Engineer: The target is the PRC barrel domain of ribosome maturation factor RimM from Clavibacter sepedonicus.

Target sequence: PDAWYDHQLVGLKVLRDGVEVGTVSLVDHFPAQDLLHVDTPSGTVLVPFVQAIVPSVDVEAGTLVITPPLGL

Starting antibody Fv, numbered sequentially along each chain: VH: QVQLQQPGAELVKPGASVKVSCKASGYTDDFFLFYWVKQRPGQGLEWIGRILALSGAANYNQKFKGKATLTVDKSSSTAYMQLSSLTSEDSAVYYCAIAKLFTPPNLKYWGQGTSVTVSS VL: DIVMTQSQKFMSTSVGDRVSVTCKASQNVNKHLAWYQQKPGQSPKALIYSASNRLSGVPDRFTGSGSGTDFTLTISNVQSEDLAEYFCQQSRGGVHTFGAGTKLELK

Predicted starting complex, target first:
Amino acid sequence: PDAWYDHQLVGLKVLRDGVEVGTVSLVDHFPAQDLLHVDTPSGTVLVPFVQAIVPSVDVEAGTLVITPPLGL
Amino acid sequence: QVQLQQPGAELVKPGASVKVSCKASGYTDDFFLFYWVKQRPGQGLEWIGRILALSGAANYNQKFKGKATLTVDKSSSTAYMQLSSLTSEDSAVYYCAIAKLFTPPNLKYWGQGTSVTVSS
Amino acid sequence: DIVMTQSQKFMSTSVGDRVSVTCKASQNVNKHLAWYQQKPGQSPKALIYSASNRLSGVPDRFTGSGSGTDFTLTISNVQSEDLAEYFCQQSRGGVHTFGAGTKLELK
Repeated sequence: PDAWYDHQLVGLKVLRDGVEVGTVSLVDHFPAQDLLHVDTPSGTVLVPFVQAIVPSVDVEAGTLVITPPLGL
Repeated sequence: QVQLQQPGAELVKPGASVKVSCKASGYTDDFFLFYWVKQRPGQGLEWIGRILALSGAANYNQKFKGKATLTVDKSSSTAYMQLSSLTSEDSAVYYCAIAKLFTPPNLKYWGQGTSVTVSS
Repeated sequence: DIVMTQSQKFMSTSVGDRVSVTCKASQNVNKHLAWYQQKPGQSPKALIYSASNRLSGVPDRFTGSGSGTDFTLTISNVQSEDLAEYFCQQSRGGVHTFGAGTKLELK
């Protein structure tokens, strides 16, 4: 399975619908599931680090894509 | 409207365990965390841990590892906190609260608290 | 853990006054700071999130300010119903910590 170290994730630019919405500031570790802390202009939000919500991570490009559920 | 329902009181003996429930109603999805907070009489608020409603994954304030165990029953939207090896130091009001994912976390919705009394 | 310090345990005030409750973080928490009000026998009530954003239904006499490590909750035109304890909480770190609280009492 895909695995990343915290230092590879912290600092990544977070994209939603192709638009930068924030930056990963912390990887919040839970058993079998992490939450990403994404710093946005309106505050830090919590994003589940699962394939359905974070379909791609590109450490080389410095980006991470999120697809929150519709209406969120 | 979101509501959190907790039992009002639990009287337990030293060395035993107690399981406190927190039932959430009024939500349309499972994208939230339950928070658990301890408050001893006349004291401030102390964060115990958080549990994801969808997955049941939990993390804890280090102080409460081994003392508290958090679980969730997703089908009933009910979170549980079990306190083990009870002592008089565990006598407190225990609150549950909810933070939503994908928004800045704030604890807008709180249960009314469960008063746990540990008596010999 | 990020330690949240509320240096005043008690503050005395009068109806109509302006009072400021302070909170200091041991590390930079940016604007990830919330304020809660708790009246005797009641659950905490959220007042402010993200340092300065009032929740709906909170009177506009409650104002949050600050960023980084130094934060203030200001209550203008204090009312008798504002008798309560006020707690700050940071949400930047993995462990969300509370200040010890400041009890506001009338003279």

Analyst: Every structure and outcome here comes from computational prediction, not from experimental measurement.

Engineer: What does heavy R50H, in CDR-H2, do?

Analyst: It is predicted to diminish binding sharply. Heavy Arg50 forms a salt bridge with target Asp28 and rests against target Phe30, whereas the histidine candidate cannot be placed reliably on the target. Histidine is shorter and mostly neutral, so it probably cannot replace that charge pair.

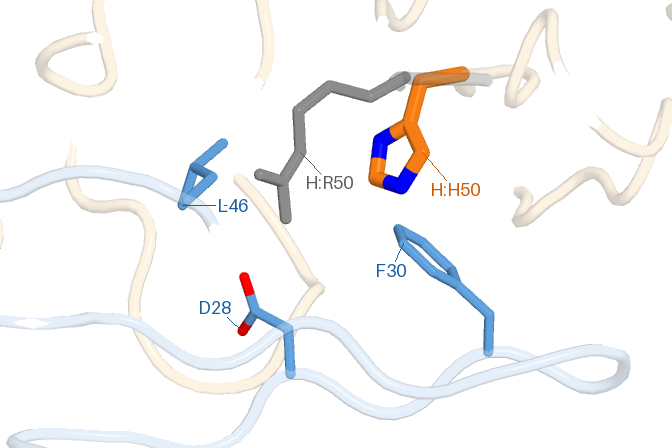
Heavy R50H is shown with the old side chain in gray, the new one in orange, and target Asp28, Phe30 and Leu46 in blue. The close-ups each come from a single predicted structure, whose polar contacts are dashed; some don't hold up in repeat predictions, and the text doesn't count them.

Engineer: And heavy F31A, in CDR-H1?

Analyst: Computed binding goes down. Heavy Phe31 lies against target Pro69, and aromatic rings pair well with proline. Alanine probably leaves that surface uncovered, although this candidate's binding position is uncertain.

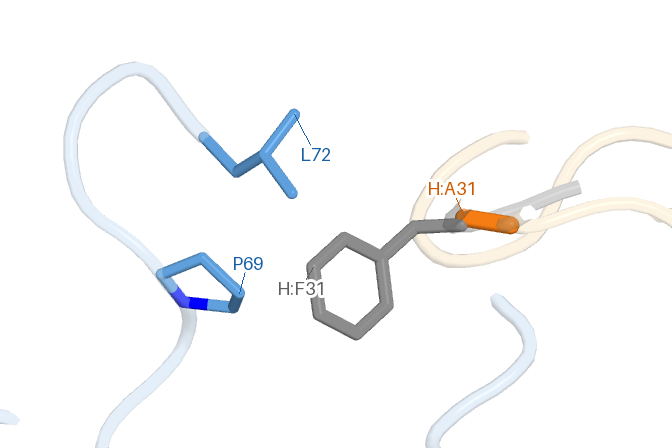
Heavy F31A is shown with target Pro69 and Leu72.

Engineer: Suppose heavy A58T in CDR-H2 is combined with light H32F in CDR-L1.

Analyst: That candidate is a poorer predicted binder. In the baseline, heavy Ala58 grazes target Phe30 and Pro31, while light His32 sits against target Thr44. The mutated complex is too uncertain to read, and this pair alone cannot show which mutation is responsible.

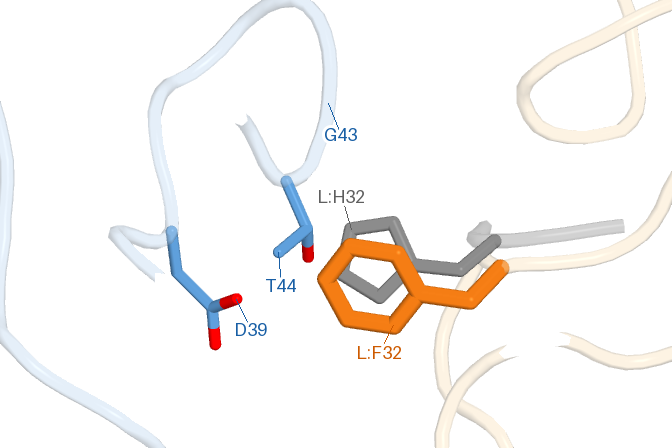
Light H32F is overlaid on the earlier design's pose, with target Asp39, Gly43 and Thr44.

Engineer: How does heavy L33M, in CDR-H1, fare?

Analyst: It is predicted to be tolerated, with no clear gain, so the baseline keeps leucine. Heavy Leu33 brushes target Phe30, Leu35 and Leu46, while methionine settles against target Leu35. The two similarly sized hydrophobic side chains seem to suit this nonpolar patch about equally.

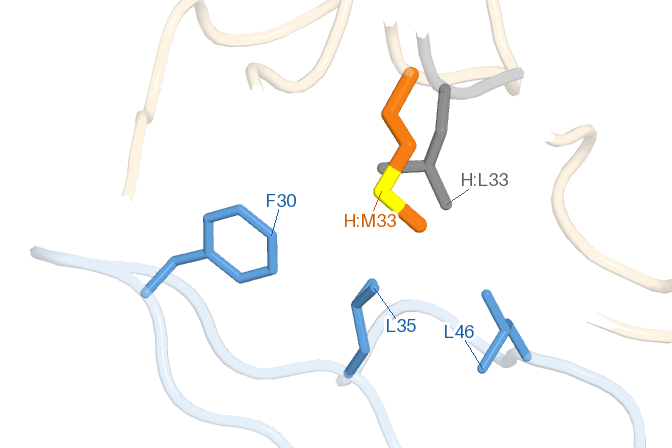
Heavy L33M appears with target Phe30, Leu35 and Leu46.

Engineer: What about heavy A58T by itself?

Analyst: The modelled interaction gets weaker. Threonine skims target Phe30 and Pro31 just as alanine does, so the contacts don't explain the loss. Its branched side chain may fit the loop less well. This mutation could account for the earlier pair's result, though the effect of light H32F alone remains unknown.

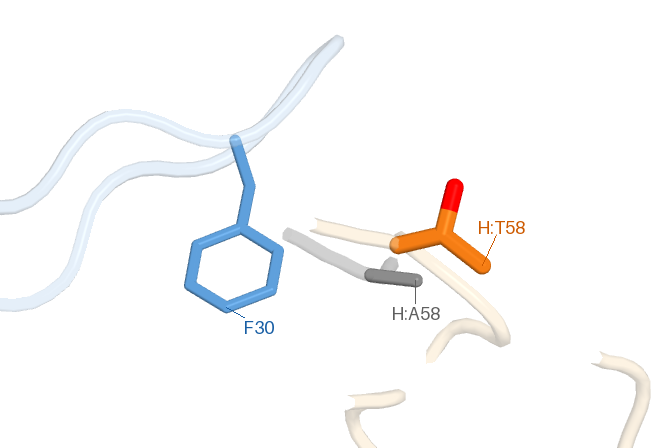
Heavy A58T is shown with target Phe30.

Engineer: Staying in CDR-H2, what happens with heavy S55D?

Analyst: It is predicted to be severely damaging. Heavy Ser55 hydrogen-bonds to target Gln33, and with aspartate no dependable arrangement of the complex emerges. A small, neutral hydroxyl may fit where a carboxylate would be costly to pull out of water.

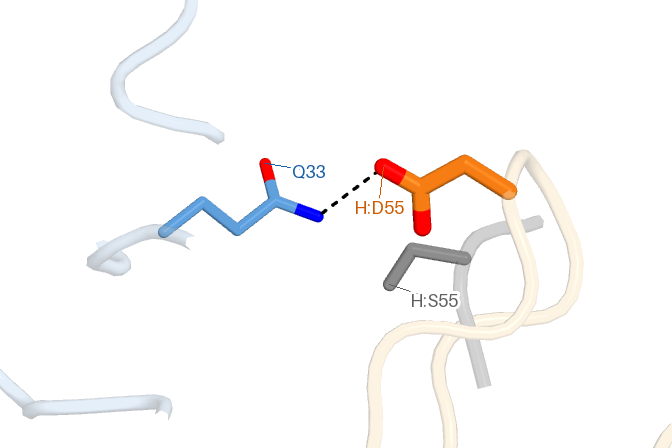
Heavy S55D is drawn with target Gln33.

Engineer: Take heavy A57S in CDR-H2 together with heavy F102T in CDR-H3.

Analyst: The pair is predicted to diminish binding. Heavy Ala57 lies against target Phe30. Heavy Phe102 makes a backbone-to-backbone hydrogen bond with target Leu46 and nestles among target Val47, Pro48, Ile53, Pro68, Pro69 and Leu72. Threonine probably cannot fill that hydrophobic site, but the new contacts are uncertain and neither mutation is isolated.

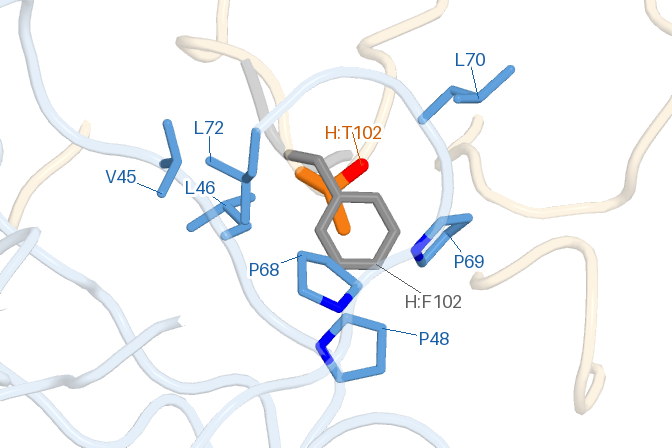
Heavy F102T is shown with target Val45, Leu46, Pro48, Pro68, Pro69, Leu70 and Leu72.

Engineer: What comes of heavy F31Y in CDR-H1 plus light N30R in CDR-L1?

Analyst: Computed binding goes up, and both mutations enter the baseline. Heavy Tyr31 keeps the ring contact with target Pro69. Light Asn30 has no consistent partner, but the longer, positive arginine forms a salt bridge with target Asp39. That bridge is a plausible contributor, though the credit belongs to the pair.

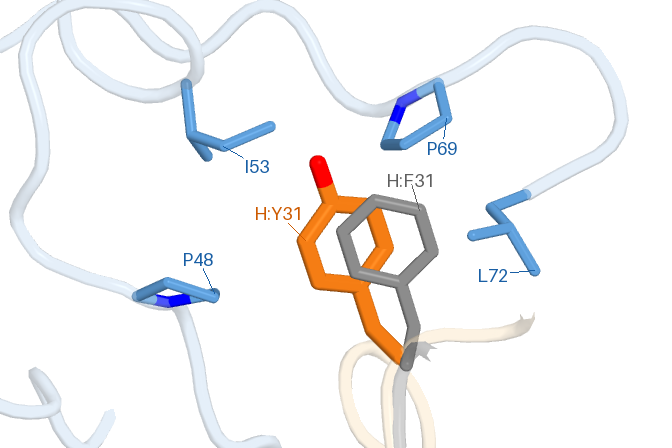
Heavy F31Y appears with target Pro48, Ile53, Pro69 and Leu72.

Engineer: How about heavy T103E, in CDR-H3?

Analyst: It is predicted to be advantageous and is carried forward. Threonine and glutamate both make only glancing contact with target Thr44, Val45 and Leu46, so the contacts offer no clear reason for the gain.

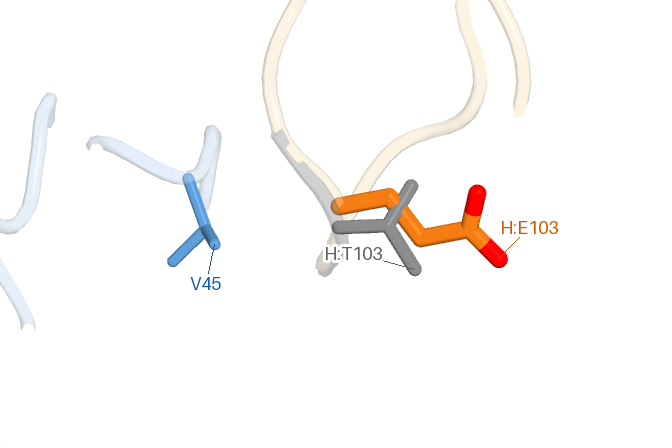
Heavy T103E is shown with target Val45.

Engineer: What does light H96L do in CDR-L3?

Analyst: The modelled interaction gets much weaker, so histidine stays. Neither residue touches the target consistently, which suggests an indirect effect. This part of CDR-L3 commonly meets the heavy chain, and light His96 may help support the binding loops.

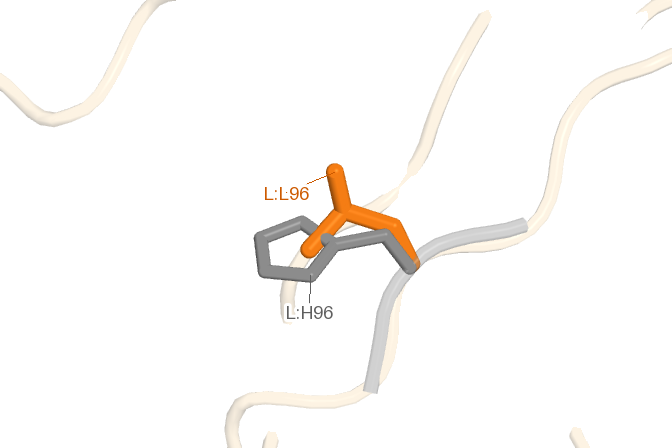
Light H96L is shown with no target residue close enough to draw.

Engineer: And heavy N59D, in CDR-H2?

Analyst: This is a poorer predicted binder. In the baseline, heavy Asn59 hydrogen-bonds to the backbone of target His29 and leans on target Phe30. Aspartate keeps the ring contact but loses the bond, perhaps because it lacks the amide's hydrogen donor.

Elsewhere, heavy Leu52, heavy Ala57 and light His32 lose their contacts with target Leu35, Phe30 and Thr44, respectively. Heavy Glu103 gains a backbone hydrogen bond with target Leu46, and heavy Pro105 meets target His37 and Thr44, apparently without making up the loss.

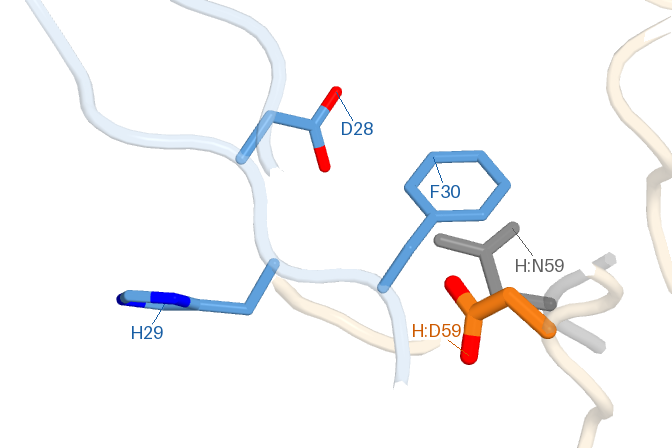
Heavy N59D is drawn with target Asp28, His29 and Phe30.

Engineer: What is the effect of heavy P105G, in CDR-H3?

Analyst: It is predicted to boost binding, and this candidate becomes the baseline. Heavy Pro105 rests on target Leu46, while glycine has no lasting contact. However, neighbouring heavy Pro104 now lies against target Ser42, Gly43 and Val45. Trading a rigid proline for flexible glycine probably lets the loop settle differently, so a residue can give up its own contact and still help.

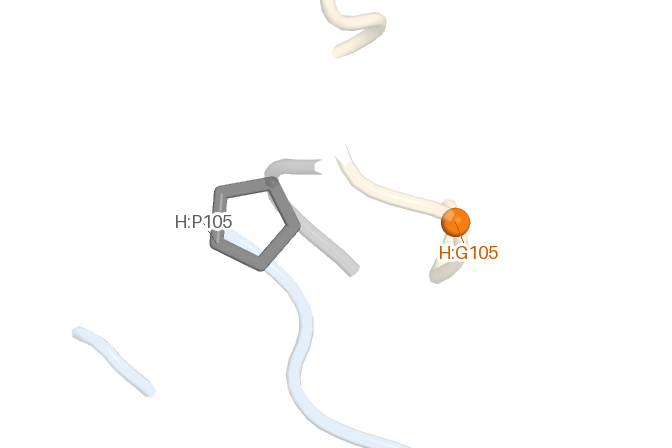
Heavy P105G is shown with the old binder overlaid on the new pose and no target residue near enough to draw.

Engineer: Consider light L55Q in CDR-L2 with light G94L in CDR-L3.

Analyst: Computed binding drops steeply, so neither is kept. Neither original residue has a regular target partner, and the candidate's placement is unresolved. Light Leu55 might support the neighbouring loops, or light Gly94 might allow a turn with little room for leucine, but these possibilities cannot be separated.

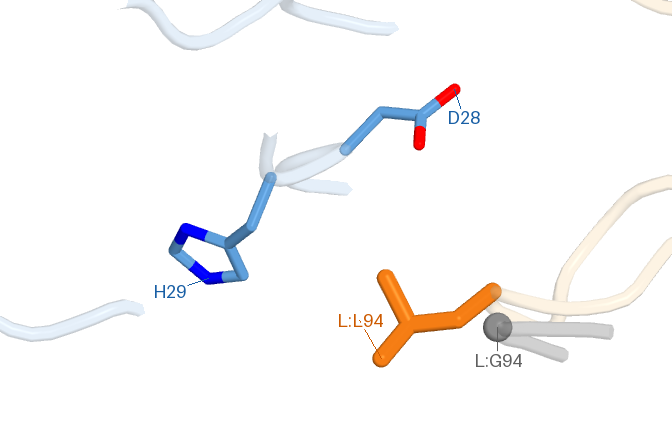
Light G94L is overlaid on the earlier design's pose, with target Asp28 and His29.

Engineer: How does light K31S, in CDR-L1, compare?

Analyst: Predicted binding is essentially unchanged, and the baseline stands. Neither lysine nor serine engages the target persistently, so this positive charge appears dispensable.

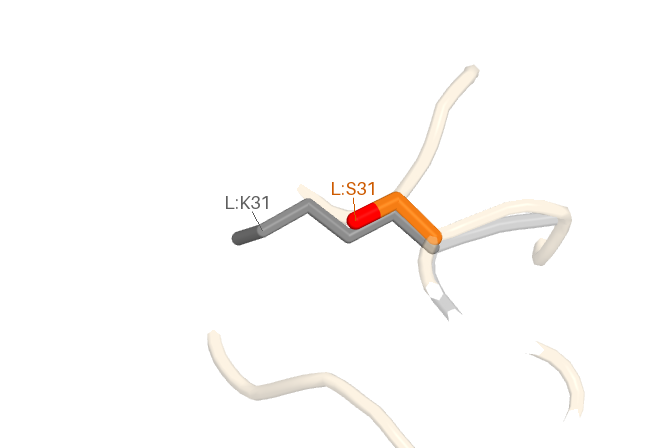
Light K31S appears with no target residue within drawing range.

Engineer: What happens with heavy R50Y, in CDR-H2?

Analyst: It makes a far poorer predicted binder. Tyrosine still lies against target Phe30, but a hydrogen bond replaces the salt bridge to target Asp28. Heavy Leu33 and Leu52 also lose their contacts with target Phe30 and Gln33, respectively, and heavy Asn59 loses its bond to the target His29 backbone. The bulky, neutral ring seems both to remove the charge pair and to unsettle its neighbours.

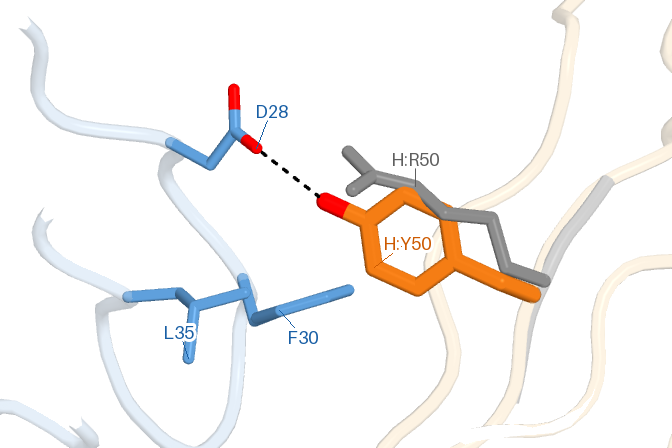
Heavy R50Y is shown with target Asp28, Phe30 and Leu35.

Engineer: And light L33F, in CDR-L1?

Analyst: Computed binding stays about level, so the mutation is not carried forward. Neither side chain holds a contact with the target. Light Arg30 gains a hydrogen bond to the backbone of target Ser25, possibly through a small loop shift, but with no evident benefit.

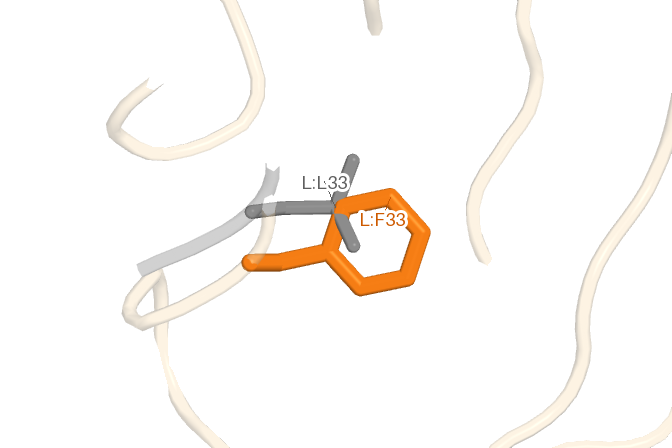
Light L33F is shown with no target residue near enough to include.

Engineer: What does heavy R50G do in CDR-H2?

Analyst: It is predicted to be damaging, and arginine stays. Glycine loses the salt bridge to target Asp28 and scarcely reaches target Phe30. The setback is smaller than with histidine or tyrosine. All three give up the charge, so an empty space may be easier to accommodate than an ill-fitting ring.

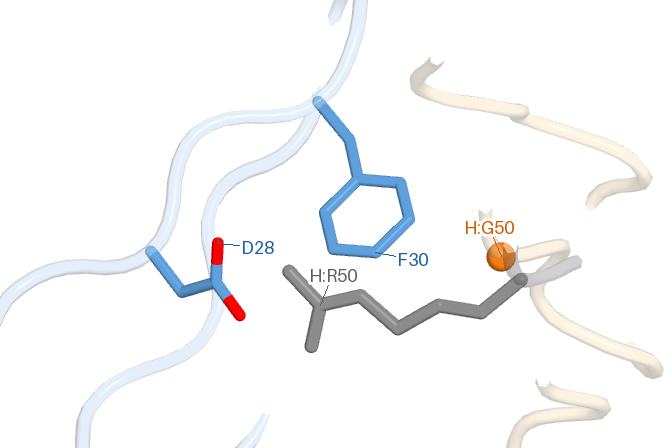
Heavy R50G is drawn with target Asp28 and Phe30.

Engineer: Which design comes out best overall?

Analyst: The one carrying heavy F31Y, T103E and P105G with light N30R. It is a far better predicted binder than the starting antibody, and its interface is modelled with confidence.

Final sequence: VH: QVQLQQPGAELVKPGASVKVSCKASGYTDDYFLFYWVKQRPGQGLEWIGRILALSGAANYNQKFKGKATLTVDKSSSTAYMQLSSLTSEDSAVYYCAIAKLFEPGNLKYWGQGTSVTVSS VL: DIVMTQSQKFMSTSVGDRVSVTCKASQNVRKHLAWYQQKPGQSPKALIYSASNRLSGVPDRFTGSGSGTDFTLTISNVQSEDLAEYFCQQSRGGVHTFGAGTKLELK

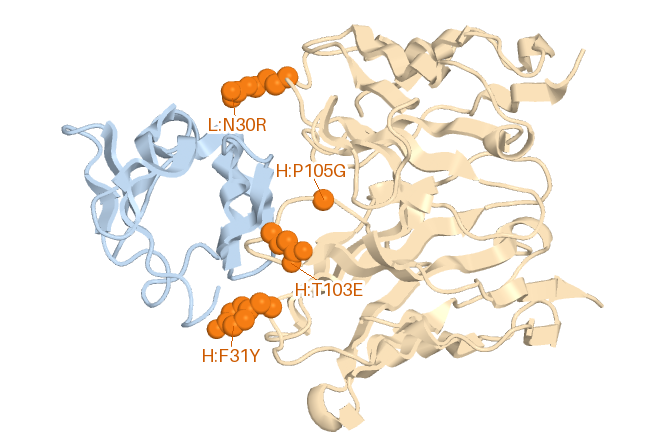
The final complex is shown with the target in pale blue, the binder in pale orange, and side chains that differ from the start as orange spheres.

Engineer: So what does this target want from a binder?

Analyst: Around target Asp28 and Phe30, the predictions favor a long, positive side chain with nonpolar neighbours. Heavy Arg50 supplies the salt bridge, while heavy Leu33, Leu52 and Ala57 surround the target ring, with methionine tolerated at heavy position 33. Neutral hydrogen-bonding residues, heavy Ser55 and Asn59, suit target Gln33 and the His29 backbone.

On the hydrophobic surface around target Pro48 and Pro69, the favored design has an aromatic ring at heavy position 31, along with heavy Leu101 and Phe102, whose backbone pairs with target Leu46. Further along CDR-H3, the predictions prefer heavy Glu103, for unclear reasons, and heavy Gly105, which seems to let heavy Pro104 reach the target. Light Arg30 complements target Asp39, although its benefit appears only in combination with heavy Tyr31.

The predictions argue against replacing heavy Arg50, putting aspartate at heavy position 55 or 59, shrinking heavy position 31 to alanine, or placing threonine at heavy position 58. They also disfavor heavy A57S with F102T and light L55Q with G94L, as pairs. They favor keeping light His96, so a residue without a consistent target contact is not necessarily free to change.